# Binder design against an Actinoplanes NERD domain-containing protein

The target was a NERD domain-containing protein from Actinoplanes.

Target sequence, possibly a single domain: MPDSRGRWRPFRREATKVRELPSLGPAWHIVDWTPPRDFDEPIADRFLAIGPGGVFSVLVVAHGRTRVLLAGDVIQSEGKRYTYVHEARRSAQEVSRQFSTVIGHNVPVTAVLVLDGDGVISVHGLPKDCLVATGPELDRLLLATGARISAGTAGKLARAARWLPRPGVPPS

Starting minibinder sequence: MKKISEKELEKLIKKFAKDNMEYLKKNGLPDDESLIRGIRLFAAMLYLKALDKKMTKEEVEELAEKFKEKYKKIVKKTKEELR

This is the structural model for those sequences.
Amino acid sequence: MPDSRGRWRPFRREATKVRELPSLGPAWHIVDWTPPRDFDEPIADRFLAIGPGGVFSVLVVAHGRTRVLLAGDVIQSEGKRYTYVHEARRSAQEVSRQFSTVIGHNVPVTAVLVLDGDGVISVHGLPKDCLVATGPELDRLLLATGARISAGTAGKLARAARWLPRPGVPPS
Amino acid sequence: MKKISEKELEKLIKKFAKDNMEYLKKNGLPDDESLIRGIRLFAAMLYLKALDKKMTKEEVEELAEKFKEKYKKIVKKTKEELR
Repeated sequence: MPDSRGRWRPFRREATKVRELPSLGPAWHIVDWTPPRDFDEPIADRFLAIGPGGVFSVLVVAHGRTRVLLAGDVIQSEGKRYTYVHEARRSAQEVSRQFSTVIGHNVPVTAVLVLDGDGVISVHGLPKDCLVATGPELDRLLLATGARISAGTAGKLARAARWLPRPGVPPS
Repeated sequence: MKKISEKELEKLIKKFAKDNMEYLKKNGLPDDESLIRGIRLFAAMLYLKALDKKMTKEEVEELAEKFKEKYKKIVKKTKEELR
């Protein structure tokens, strides 16, 4: 259920369960990517998943029992439109820019939006350049991306990611 | 000299970040996001370079000191431009 301000309130416990990707094995690494704790409570959880399939920037939106409509780049619920697909893309682009700067060559990062909840999700079109999954599907989706980098490279990226800037003020 | 261990490297990088953040705070620019992001980007670069090039502790410290000298100049210039 959205809070009194019309936002979905992430339950920390549910978002943490999405991060528990037990099927991925030890070659995959989860790096917290939560924005600095500011004055507004975030309605979504963010992390990086880094493994043989590459680098994934994951935005989790907990929708509870609320019905959600996905139509291309638009997420709609209870008559209101949300830009989470654009947010997921922007986050992935920033992570890619940071890694590319640090490494000195392009590091692709895949945007992932997770819609986590028990409510019905109606899909009327998939976005471009952003993977969409439910919480329970996420590890299977990540495994299906194949192998793009070695386990050694994934490990180095994950360890270096701990030092990178987290997202700051939302527009930047 | 021996290649720096990951635990030693993490300790040095944490100290590096702390020292530069304290310098920024003392010099009147404590929340400048561009300068803070610079510290973090260099920390990530230093981590990867130390592992890839099998750097010694002394080599990591030398590179960190070079950054600190450049960073101090940037902070001073930024402060003067804001006057």

All structures and binding effects were predicted by computation, and none was measured.

1. Scoring E6R with L48I suggested much poorer binding than the starting design, which remained the baseline. Binder E6, on helix 1, had formed a salt bridge with target R159, while L48, on helix 2, had rested against target I103, K156 and A160. The variant could not be placed reliably. Charge repulsion at position 6 and isoleucine's branching near the backbone were both possible causes.

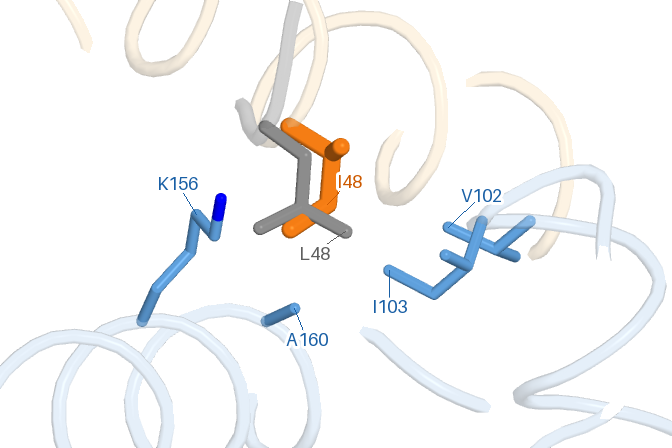
L48I is shown with the old side chain in gray, the new one in orange, and target V102, I103, K156 and A160 in blue. Dashes in these pictures mark polar contacts in a single prediction; the text counts only contacts that most of the models share.

2. E33I with L41A was predicted to weaken binding greatly, and the pair was dropped. On helix 2, binder E33 had only grazed target V169, whereas L41 had lain against target Q98 and P165. No dependable complex emerged. Losing leucine's nonpolar bulk seemed the likelier cause, although the edits were not tested apart.

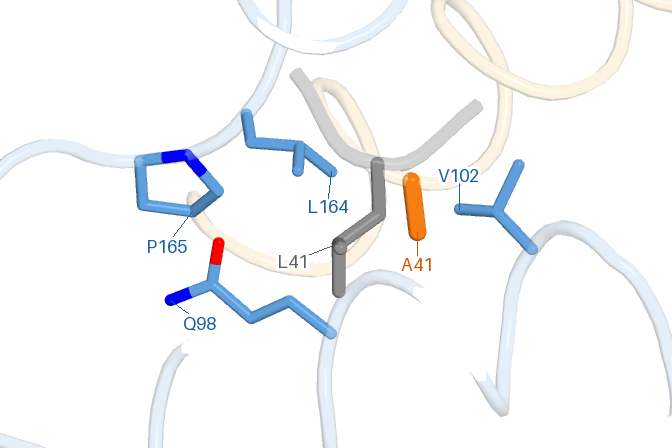
L41A is shown with target Q98, V102, L164 and P165.

3. The likely effect of A43E with A44V, as modelled, was much weaker binding, so the baseline stood. Binder A43 had touched target W163, and its neighbor A44 had touched target V102 and L164. The new arrangement was uncertain. Alanine lets a helix approach a surface closely, which either a buried carboxylate or a bulkier valine could have prevented.

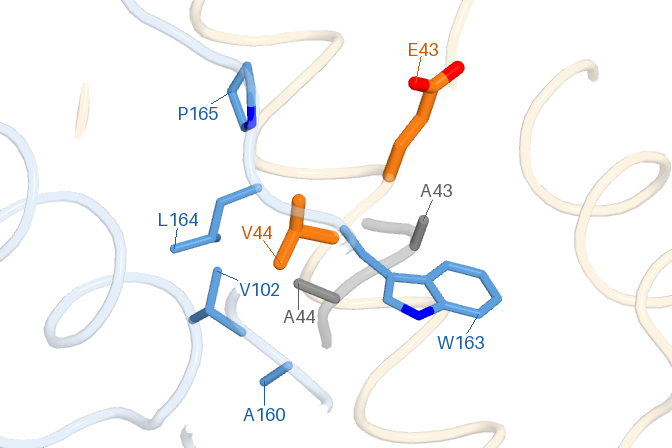
A44V and A43E appear beside target V102, A160, W163, L164 and P165.

4. Scoring M45L with D52P suggested far poorer predicted binding, and neither edit was kept. Binder M45 had leaned on target V102, and binder D52 had paired with the positive charge of target K156. The variant had no convincing position on the target. Proline removed the negative charge and may have disturbed helix 2, while leucine's share in the result was unknown.

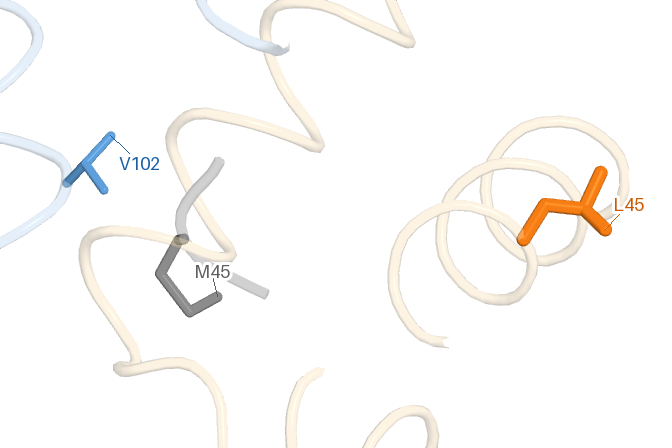
M45L, overlaid on the earlier design's pose, appears beside target V102.

5. A44W with Y47E sharply weakened computed binding and was discarded. Binder A44 had sat close to target V102 and L164. Binder Y47 had hydrogen-bonded to target R159 and lain across R159, A160 and W163. Without a reliable complex the cause stayed open: tryptophan may have been too large for the site, and glutamate could not supply tyrosine's broad ring.

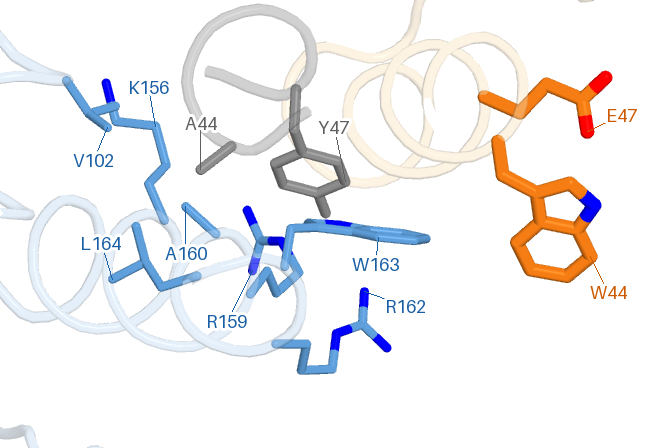
A44W and Y47E, overlaid on the earlier design's pose, appear with target V102, K156, R159, A160, R162, W163 and L164.

6. The expected effect of E10W with L41N was much weaker binding, leaving the baseline in place. Binder E10 had made a salt bridge to target R162 and touched target W163, and binder L41 had covered target Q98 and P165. The new contacts could not be assigned. As in step 2, the loss accompanied removal of L41, which suggested that this site preferred a sizable nonpolar group.

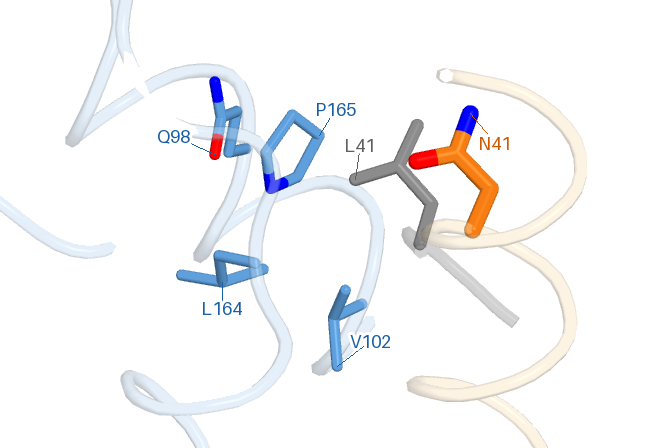
L41N, overlaid on the earlier design's pose, is drawn with target Q98, V102, L164 and P165.

7. Scoring K14F with R37M pointed to far poorer predicted binding, and the pair was set aside. Binder K14 had lain along target W163. Binder R37 had formed a salt bridge with target E94 and touched P165, though it also sat near the like charge of target R97. No trustworthy structure resulted. Methionine would have removed both the attraction and the repulsion, but its effect could not be separated from that of phenylalanine.

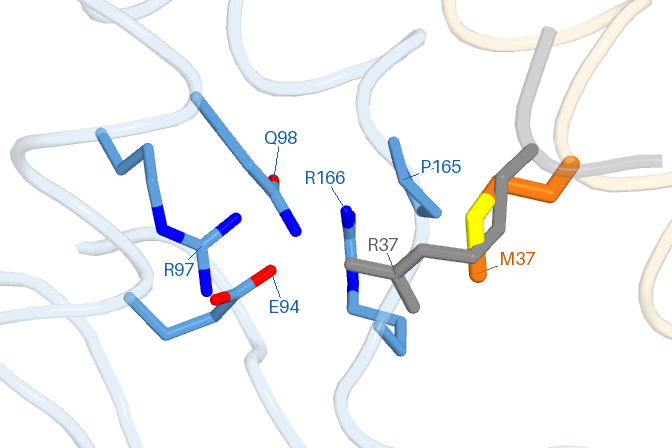
R37M is drawn with target E94, R97, Q98, P165 and R166.

8. R40N with L48W improved predicted binding, and both edits entered the baseline. Binder R40 had rested on target W163, L164 and P165; the shorter N40 kept the P165 contact and hydrogen-bonded to the W163 backbone. Binder W48 retained leucine's contacts with target I103, K156 and A160 and also reached V102 and L157. Wider nonpolar coverage, the new hydrogen bond or both apparently outweighed the lost contacts, which included that of binder Y47 with target A160.

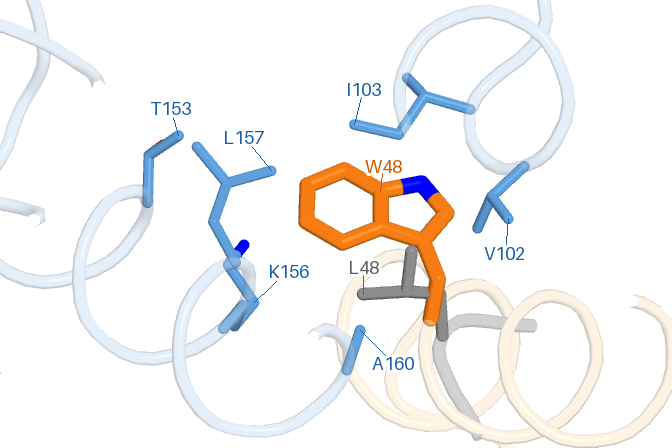
L48W is shown among target V102, I103, T153, K156, L157 and A160.

9. The modelled effect of E6P with A44P was much weaker binding than the new baseline, which was retained. Binder E6 had paired with target R159, and binder A44 had nestled against target V102, W163 and L164. The variant found no well-defined placement. Proline lacks the backbone NH used in helical hydrogen bonds, so either helix may have been distorted.

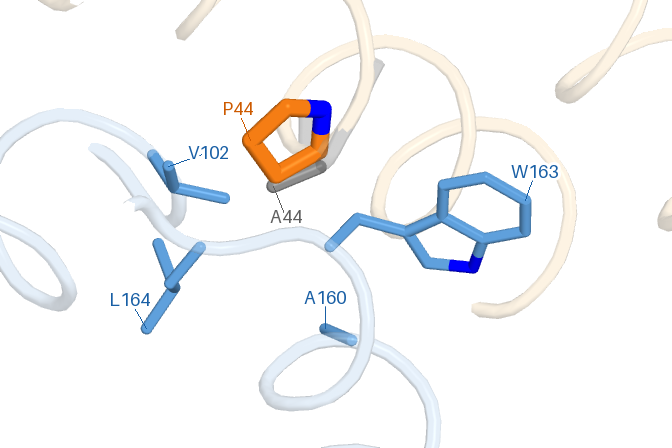
A44P is shown with target V102, A160, W163 and L164.

10. Scoring E6T with L51I suggested essentially unchanged predicted binding, and the baseline stayed. Binder T6 gave up the salt bridge to target R159 and made no lasting contact. On helix 2, binder L51 had touched target K156 and R159, whereas I51 reached only K156. These two links to R159 therefore seemed dispensable, unless the edits offset each other.

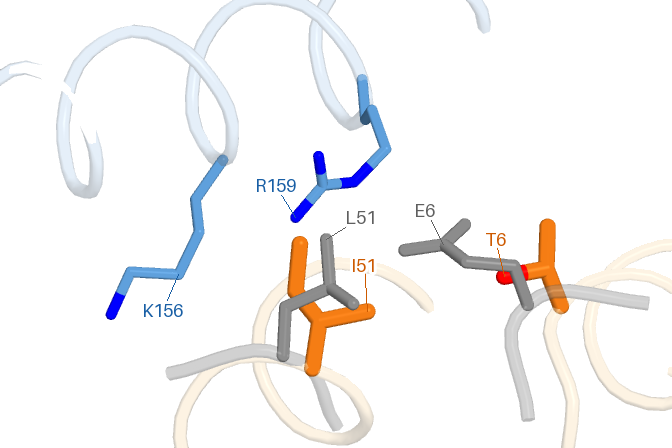
L51I and E6T appear with target K156 and R159.

11. A44D with L51Y was computed to weaken binding severely and was not adopted. Binder A44 had faced target V102, W163 and L164, and binder L51 had met target K156 and R159. The resulting complex was too uncertain to interpret. Burying aspartate among nonpolar groups would be costly, and every pair that replaced A44 had fared badly, although tyrosine may have contributed.

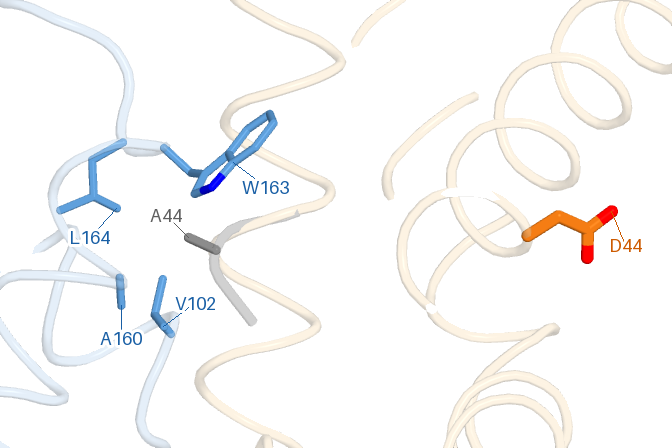
A44D, overlaid on the earlier design's pose, appears with target V102, A160, W163 and L164.

12. The expected effect of E10Q with I13R was far weaker binding, so neither was carried forward. On helix 1, binder E10 had paired with target R162, and binder I13 had pressed against target W163. No reliable placement was found. Removing a negative charge and adding a long, positive side chain plausibly suited neither the target's arginine nor its tryptophan.

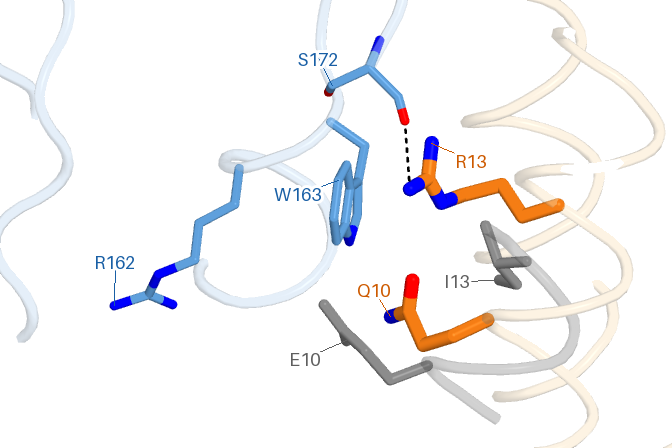
I13R and E10Q are drawn with target R162, W163 and S172.

13. Scoring I36H with M45K suggested much poorer modelled binding, and the baseline held. Binder I36 had made no persistent contact with the target, while binder M45 had covered target V102. The variant's contacts remained undefined. Lysine may have brought an unwelcome charge to a nonpolar patch, and histidine could have affected the binder's own fold.

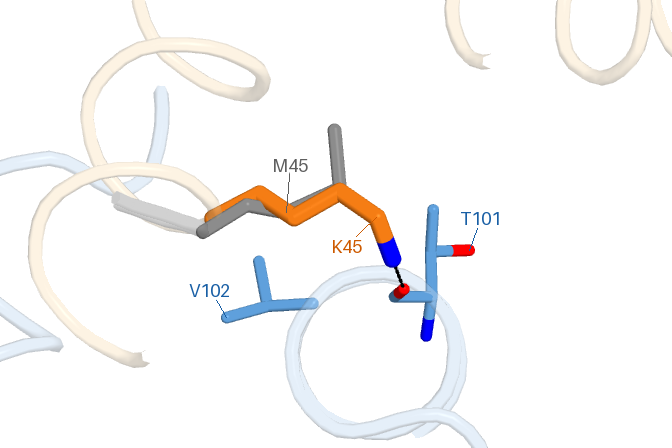
M45K is drawn beside target T101 and V102.

14. E10F with W48L greatly weakened predicted binding and was rejected. The edits removed binder E10's salt bridge to target R162 and the binder ring that had spanned target V102, I103, K156, L157 and A160. No credible complex was obtained. Reduced coverage probably mattered, but leucine had served at position 48 in the starting design, so its return might not explain the whole loss.

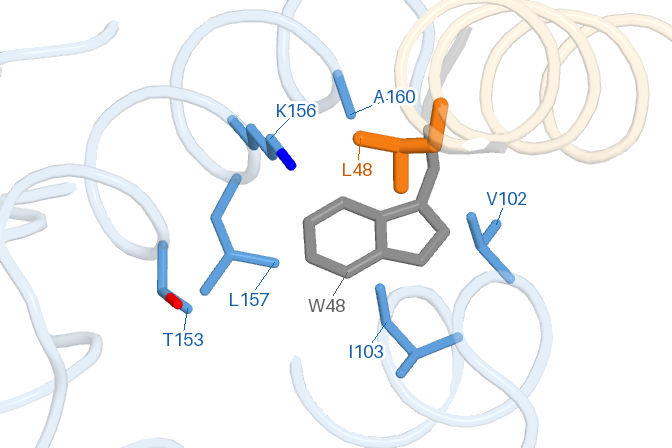
W48L is shown among target V102, I103, T153, K156, L157 and A160.

15. The likely effect of E10W with I13A, as computed, was stronger binding, and this variant became the baseline. Binder W10 exchanged the salt bridge for packing against target R162 and W163, and binder A13 still touched W163. The smaller residue may have made room for the large ring one helical turn away, though neither edit could be credited alone. E10W had also appeared in step 6, which cast further suspicion on L41N there.

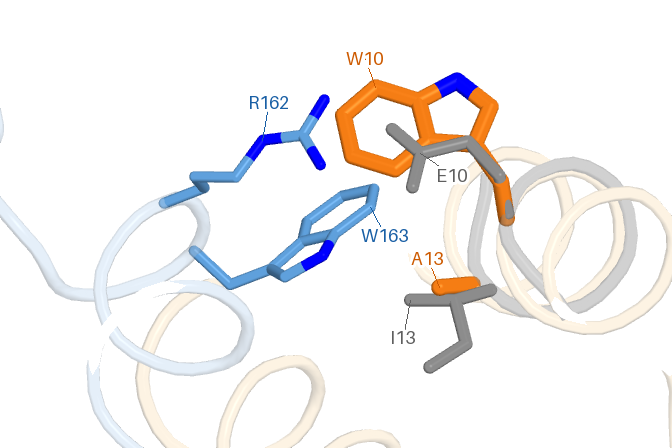
E10W and I13A appear beside target R162 and W163.

16. Scoring A17V with M21R suggested better predicted binding, and both helix 1 edits were kept. Binder A17 had lacked a stable target contact, whereas V17 reached target W163, plausibly extending the nonpolar cover around that ring. Neither methionine nor arginine at binder position 21 engaged the target consistently, so the contacts did not explain any contribution from M21R.

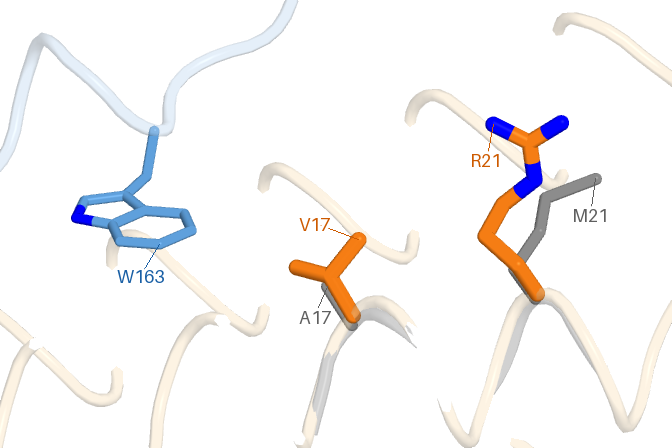
A17V and M21R are shown with target W163.

The best design came from step 16 and carried E10W, I13A, A17V, M21R, R40N and L48W. It was predicted to bind far better than the starting design, and its interface was modelled with confidence.

Final sequence: MKKISEKELWKLAKKFVKDNREYLKKNGLPDDESLIRGINLFAAMLYWKALDKKMTKEEVEELAEKFKEKYKKIVKKTKEELR

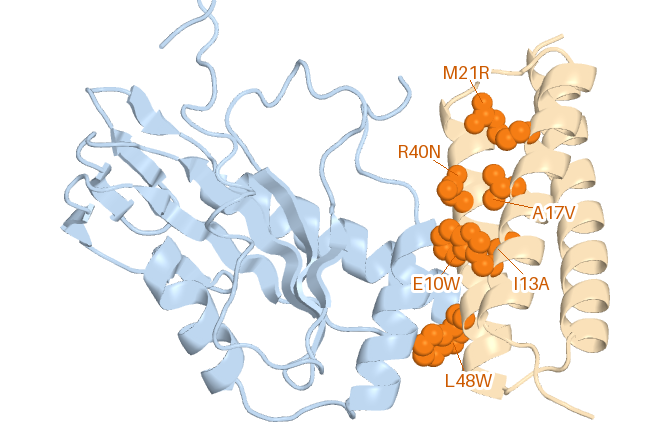
The whole final complex is shown with the target in pale blue, the binder in pale orange, and side chains that differ from the start as orange spheres.

The predictions favored a binder that surrounded target W163 from two helices, using W10, A13, K14 and V17 on the first and A43, A44 and Y47 on the second. Binder N40 added a short polar side chain that hydrogen-bonded to the W163 backbone. Nearby, they favored nonpolar bulk: binder L41 against target Q98 and P165, binder M45 against target V102, and the large ring of binder W48 across target V102, I103, K156 and L157.

Among the charged residues, binder D52 kept its salt bridge to target K156, and binder R37 ended up touching target P165 and hydrogen-bonding to the R166 backbone. The salt bridges from binder E6 and E10 appeared replaceable, depending on the accompanying edit.

Because all edits came in pairs, the features to avoid were inferred. The predictions disfavored anything larger than alanine at binder position 44, small or polar replacements for L41, new charges at positions 13, 43, 45 and 47, and proline within the contacting helices.